Walking an antibody Fv across a basic strand surface of a TUDOR-domain protein

The target is the hypervirulence associated protein TUDOR domain-containing protein from Bacteroidota, possibly one domain of a longer chain. The site poses a mixed chemical problem. Strands present backbone groups that can pair with a binder's loops, and lysine and arginine side chains make much of the surface positive. A nearby loop adds an acidic glutamate, so a binder needs negative charge in one place and must avoid it in another. Every structure and outcome below was computed by a model, and none was measured in an experiment.

Target sequence: MIRQGSKVRWQWASGTASGKVIESWDHTVSKTIKGSQITRRGEPGNKALLIRQEDGDEVLKLESEVEKV

The starting binder is an antibody Fv, written as VH followed by VL. Residues are numbered sequentially along each chain, not by an antibody scheme.

Starting design: VH: EVQLLESGGGVVQPGGSLRLSCAASGFTISKYSMNWVRQAPGRGLEWVSAISVILGSTYYADSVKGRFTISRDNSKNTLYLQMNSLRAEDTAVYYCAKDPYYGNILIPGKAESYWGQGTLVTVSS VL: DIVMTQSPLSLPVTPGEPASISCRSSQSFVGSGDVDVLDWYLQKPGQSPQLLIYLVSNRLSGVPDRFSGSGSGTDFTLKISRVEAEDVGVYYCMQDFQYPLTFGQGTRLEIK

In the starting model, VH used CDR-H2 to reach target E43 and CDR-H3 to run along target T39, R40 and R41. VL used CDR-L1 and CDR-L3 along target T28 to T32, while its CDR-L2 reached target Q37 and T39. Each variant below was compared with the parent sequence, meaning the best design up to that point.

1. The first variant carried VL L38I, in CDR-L1. As long as L38I was included, the binder was predicted to outbind the parent sequence. Neither the leucine nor the isoleucine touched the target, so any effect had to be indirect. Nearby, VL V35 gained a backbone hydrogen bond with target S30 and lay against it, while VL S32 lost its own backbone bond to S30 and VH N104 lost a side-chain bond to the R41 backbone. These mixed changes don't clearly explain the gain. L38I was carried forward.

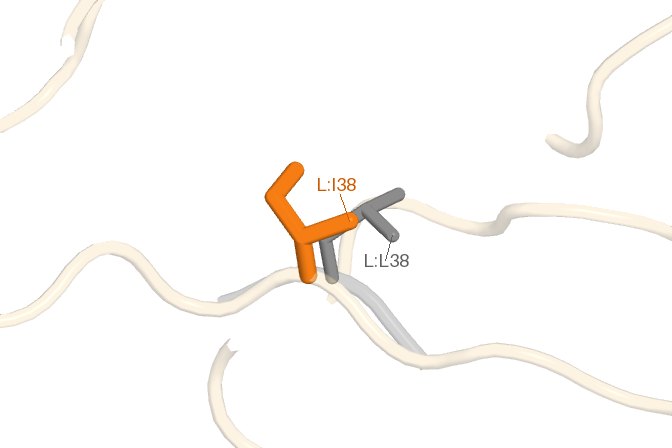
VL L38I, with the old side chain in gray and the new one in orange; no target residue (blue) is close enough to be drawn. The close-ups each come from a single predicted structure, whose polar contacts are dashed; the text follows the consensus of the predictions, so the two can differ.

2. The next variant combined VH L55A/Y59Q, both in CDR-H2. Together they likely disfavored complex formation, by the model's prediction. In the parent sequence, L55 covered target E43, G45 and N46, and Y59 hydrogen-bonded to E43. Alanine and glutamine made no lasting contact, although VH S57 picked up a bond to E43. A plausible reason is that alanine was too small to cover the loop, but the pair can't be separated. The parent sequence stayed as it was.

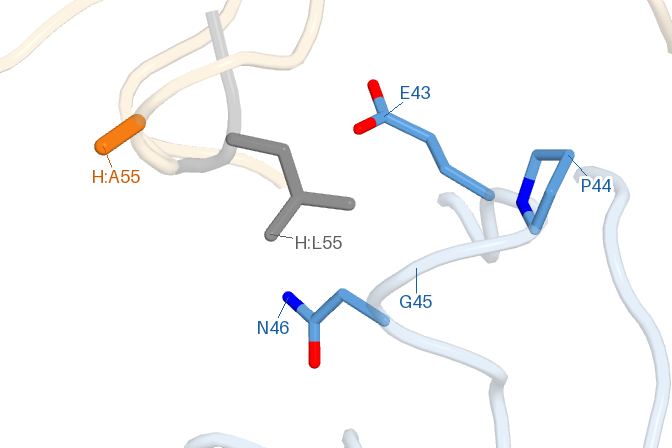
VH L55A beside target residues E43, P44, G45 and N46.

3. The same two positions changed again in VH L55I/Y59E. I'd call the pair a predicted loser for binding the target. Isoleucine kept only a marginal contact with target G45, and the glutamate at 59 made none. The hydrogen bond from VH S52 to E43 also disappeared, as did a backbone bond between VL F97 and target T28. One likely contributor is charge, since E59 placed a second acid near the target's E43. The variant was dropped.

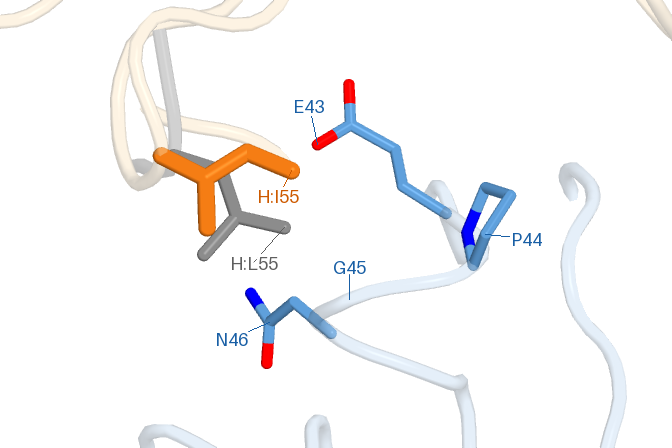
VH L55I beside target residues E43, P44, G45 and N46.

4. This variant carried a single substitution, VL S32D in CDR-L1. The predicted binding outcome for S32D, with the parent sequence as the point of comparison, was a large loss. The serine had only grazed target W25 and K31, and the aspartate touched neither in any lasting way. An acid near a lysine might have been expected to help, so the contacts don't account for the size of the drop. The serine was kept.

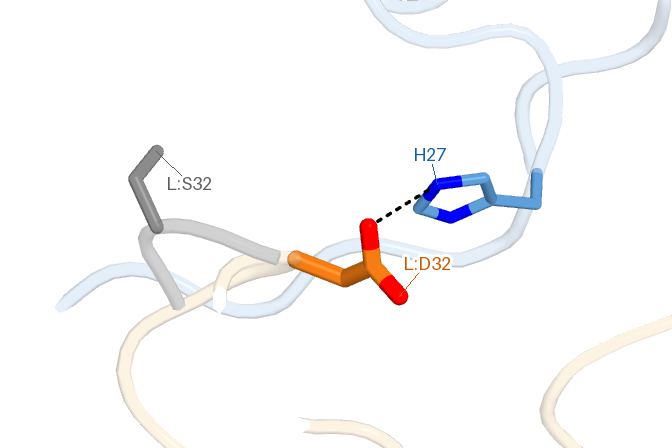
VL S32D, with the old binder laid onto the new pose and target residue H27 drawn.

5. Next came VH L55N in CDR-H2 with VL D96N in CDR-L3. As long as L55N/D96N was included, the binder was predicted to underperform the parent sequence. Asparagine at VH 55 kept only a light touch on target N46. At VL 96, the aspartate's salt bridge with target R41 gave way to uncharged hydrogen bonding. The binder also shifted its pose, and VH I105 moved off target E65. Losing the charge pair with R41 probably hurt, though L55N may have contributed as much. The parent sequence was retained.

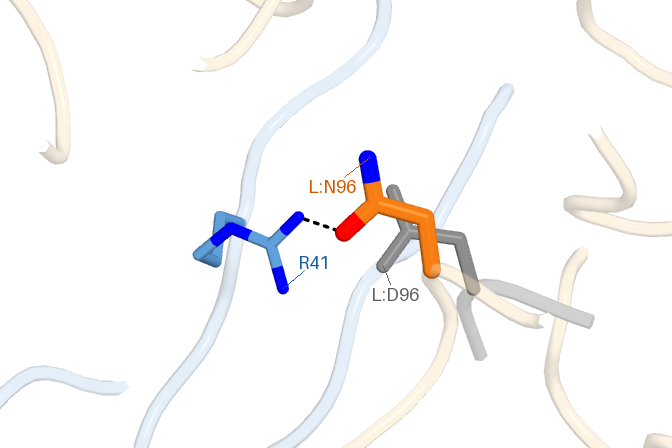
VL D96N beside target residue R41.

6. Two neighbors in CDR-L3 changed together in VL F97Y/Q98R. The pair likely favored complex formation, according to the prediction. Y97 kept the backbone pairing with target T28, rested against target H27 and added a hydrogen bond to it. R98 replaced a glutamine that had only skimmed H27, and it formed a salt bridge with target D26. The new opposite-charge pair offers a reasonable explanation, but the two substitutions were never tested apart. Both joined the parent sequence.

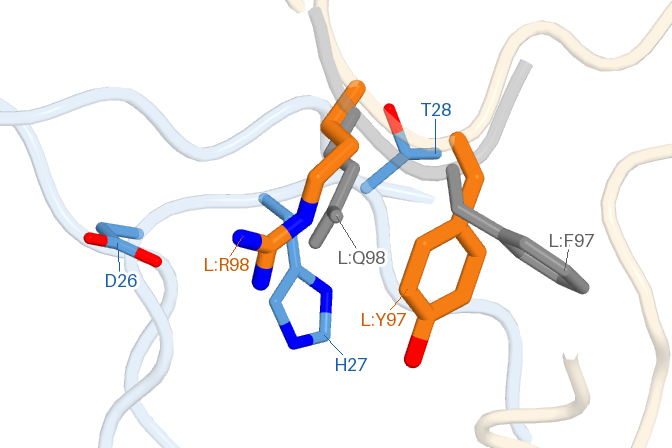
VL F97Y/Q98R beside target residues D26, H27 and T28.

7. The following variant joined VL D34K, in CDR-L1, to VL Y97F, which restored the starting residue in CDR-L3. I'd call D34K/Y97F a loser for binding the target, as far as the model can predict. D34 had lain against target K31, whereas the new lysine only grazed target S30. F97 still covered target H27 but could no longer hydrogen-bond to it. Putting a positive side chain near K31 probably worked against binding, with an unknown share due to Y97F. Neither substitution was kept.

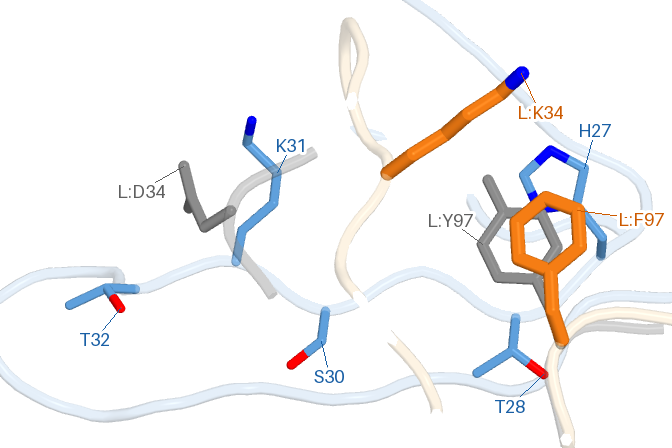
VL Y97F/D34K beside target residues H27, T28, S30, K31 and T32.

8. A single substitution in CDR-H3 followed, VH Y101R. The predicted binding outcome for Y101R, with the parent sequence as the point of comparison, was a loss. The tyrosine had spanned target T39 and R41. The arginine still lay along T39 but sat close to R41 with the same charge, and VH L55 also let go of target E43 and G45. Repulsion between the two arginines is the simplest reading. The tyrosine stayed.

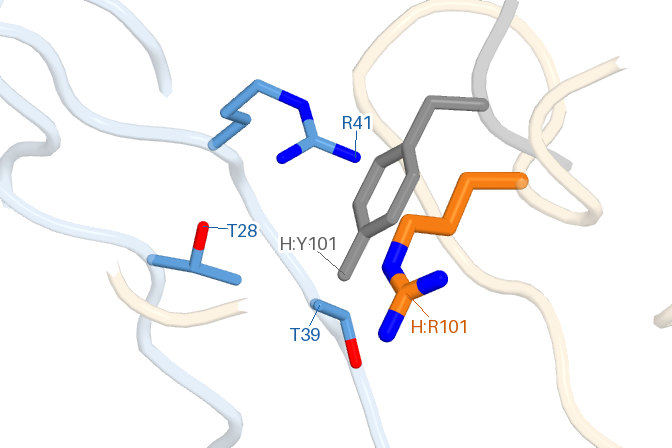
VH Y101R beside target residues T28, T39 and R41.

9. Two CDR-L1 positions changed in VL S32E/V35H. As long as S32E/V35H was included, the binder was predicted to track the parent sequence closely. E32 gave up a backbone hydrogen bond to target K31. H35 kept its backbone pairing with target S30, reached K31 and Q37, and gained a hydrogen bond to target T32. VL L55, meanwhile, lost its contact with Q37. The gains and losses may have offset each other, but the pairing hides what each substitution did. The parent sequence went forward without them.

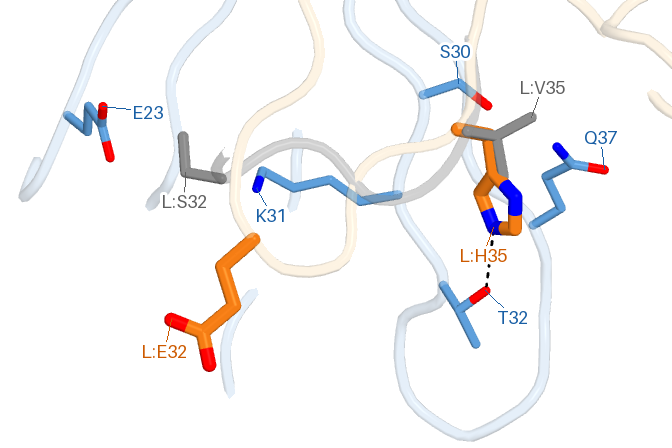
VL V35H/S32E beside target residues E23, S30, K31, T32 and Q37.

10. This variant paired VH I105G, in CDR-H3, with VL S32R, in CDR-L1. The combination likely disfavored complex formation, and the predicted drop was large. I105 had covered target R40, while the glycine offered only a backbone hydrogen bond there. VH N104 lost its hydrogen bonds with the R41 backbone, and VH Y101 came away from R41. R32 kept the backbone bond to target K31. Removing the whole isoleucine side chain probably cost contact, though R32 also brought positive charge toward K31. Both were dropped.

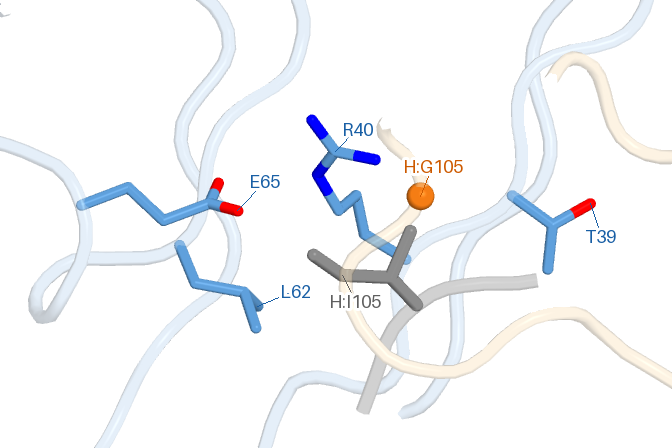
VH I105G beside target residues T39, R40, L62 and E65.

11. Next were VH Y59E, in CDR-H2, and VL G33I, in CDR-L1. I'd call Y59E/G33I a heavy loser for binding the target, as a prediction. E59 again lost the tyrosine's hydrogen bond to target E43, and VH L55 came away from E43 and N46. G33 had only grazed target S30 and K31, while I33 settled against target V29. The acid facing E43 is a likely problem, but the new contact at V29 doesn't reveal whether the bulkier residue did harm. The parent sequence was unchanged.

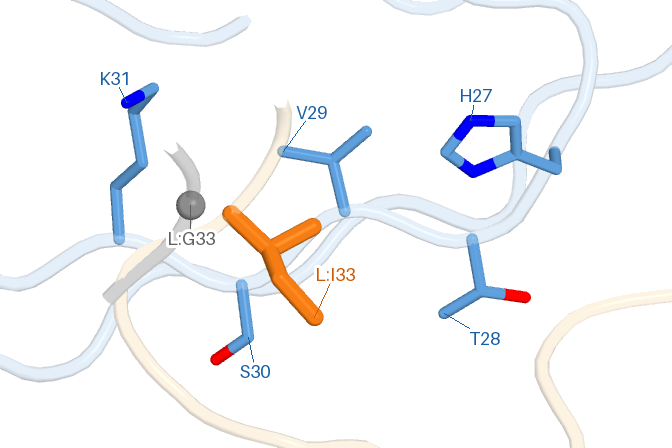
VL G33I beside target residues H27, T28, V29, S30 and K31.

12. The next variant carried VH L55Y, in CDR-H2, and VH I105N, in CDR-H3. The predicted binding outcome for L55Y/I105N, with the parent sequence as the point of comparison, was a loss. Y55 kept target N46 and reached S64, but gave up E43 and G45. N105 lost the isoleucine's cover over target R40 and merely brushed E65. A smaller, polar side chain at 105 probably covered less of the target, though Y55 could share the blame. Neither was carried forward.

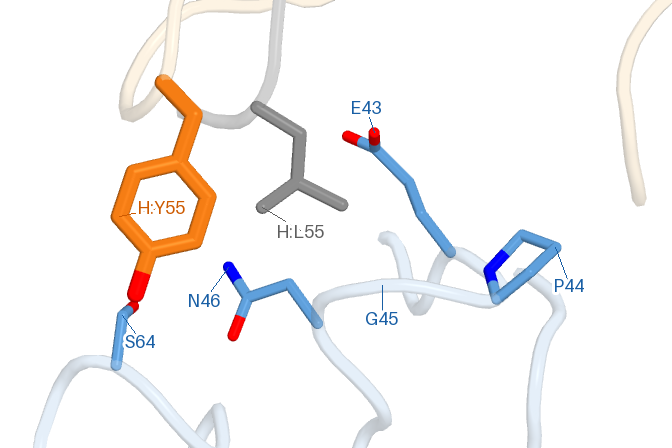
VH L55Y beside target residues E43, P44, G45, N46 and S64.

13. This variant combined VH G103L, in CDR-H3, with VL D34E, in CDR-L1. As long as G103L/D34E was included, the binder was predicted to outbind the parent sequence. L103 just reached target L62, where the glycine had made no contact. E34 still lay against target K31, keeping a negative charge beside a positive one. VH Y101 also gained target T28, although VH N104 lost two side-chain hydrogen bonds, to E43 and the R41 backbone. The contacts don't settle which substitution helped. Both entered the parent sequence.

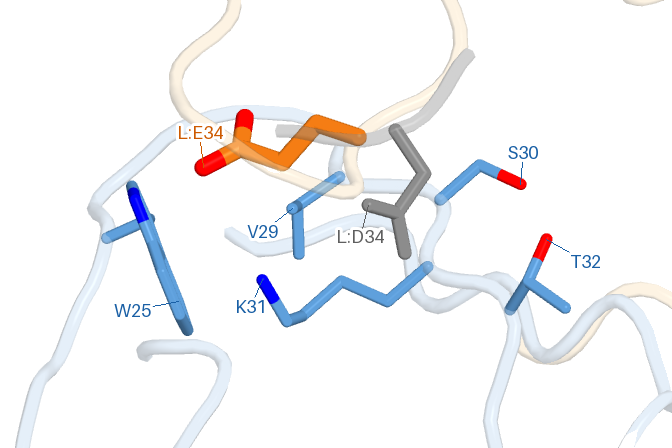
VL D34E beside target residues W25, V29, S30, K31 and T32.

14. Here VL G33K, in CDR-L1, was joined with VL L55Y, in CDR-L2. The pair likely disfavored complex formation, with a large predicted drop. K33 formed a backbone pairing with target T32. Y55 stayed against target S30 but lost Q37 and T39, and VH L106 lost its backbone pairing with T39. An added lysine near target K31 was probably unwelcome, but the aromatic swap at 55 could matter just as much. The parent sequence stood.

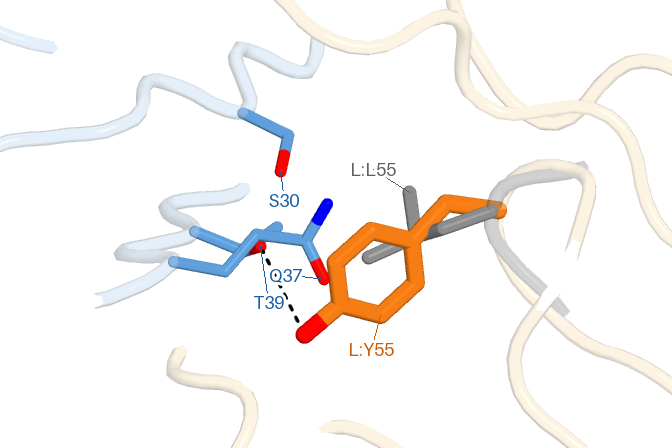
VL L55Y beside target residues S30, Q37 and T39.

15. This variant paired VH S52Y, in CDR-H2, with VL F29I, in CDR-L1. I'd call S52Y/F29I a heavy predicted loser for binding the target. S52 had hydrogen-bonded to target E43, whereas Y52 turned to R41 and its backbone. I29 lost the phenylalanine's contact with target H27, though VL Y97 moved in against it. Contacts to target E65, T39 and Q37 also vanished elsewhere. The larger tyrosine may have disturbed a snug fit, but the pair leaves this open. Neither was kept.

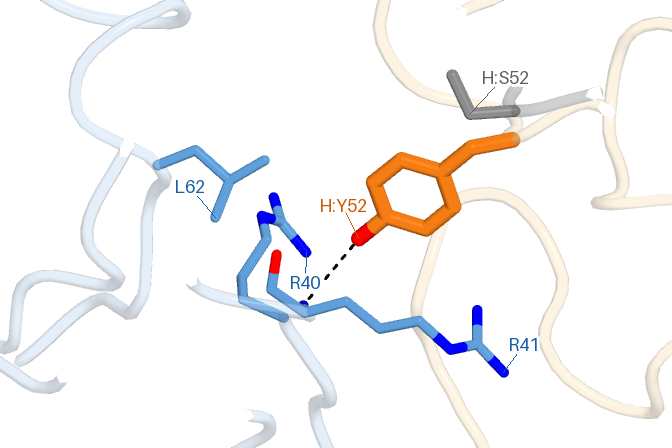
VH S52Y beside target residues R40, R41 and L62, with the old binder laid onto the new pose.

The best design overall was therefore the variant from paragraph 13, carrying VH G103L and VL D34E/L38I/F97Y/Q98R. It was predicted to bind far better than the starting design.

Final design: VH: EVQLLESGGGVVQPGGSLRLSCAASGFTISKYSMNWVRQAPGRGLEWVSAISVILGSTYYADSVKGRFTISRDNSKNTLYLQMNSLRAEDTAVYYCAKDPYYLNILIPGKAESYWGQGTLVTVSS VL: DIVMTQSPLSLPVTPGEPASISCRSSQSFVGSGEVDVIDWYLQKPGQSPQLLIYLVSNRLSGVPDRFSGSGSGTDFTLKISRVEAEDVGVYYCMQDYRYPLTFGQGTRLEIK

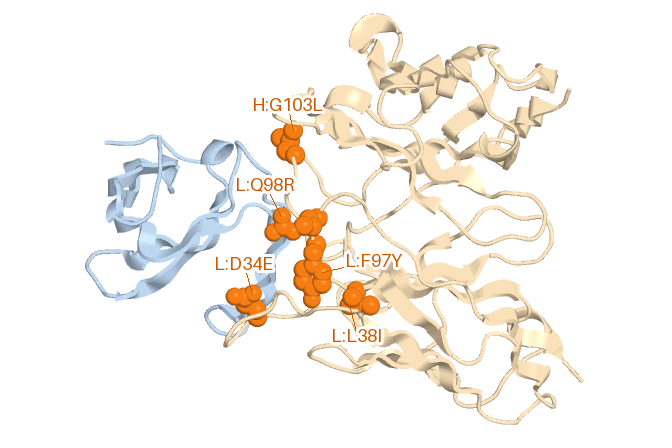
The whole final complex, with the target in pale blue, the binder in pale orange and the side chains that differ from the start as orange spheres.

What this target wants from a binder, as far as the predictions go, is charge matched to each patch and close cover between the patches. Near target E43, they favor leucine at VH 55, a small serine at VH 52 and tyrosine at VH 59. Alanine, isoleucine, asparagine and tyrosine at VH 55 all fared worse, as did glutamine and glutamate at VH 59, though always in company with another substitution.

Around target R40 and R41, the predictions favor acids at VH 99 and VL 96, an uncharged aromatic at VH 101 and a bulky aliphatic at VH 105. Only the Y101R result stands on its own. VH 99 was never varied, so its case rests on its modelled salt bridge with R41.

Beside target K31, an acid at VL 34 looks suitable, while lysine there came with a loss. That rule does not extend to VL 32, where aspartate alone was strongly disfavored and glutamate was neutral only alongside V35H. Serine is the safer choice, and glycine is the safer one at VL 33.

Along target D26 to T28, the predictions favor tyrosine at VL 97 with arginine at VL 98, tested only as a pair, and they lean toward keeping phenylalanine at VL 29. Leucine at VL 55 suits the stretch from S30 to T39. The main things to avoid are positive charge beside R41 or K31, extra acid beside E43, and trimming the side chains that cover the surface. VL L38I is a reminder that a residue with no target contact can still shift a prediction.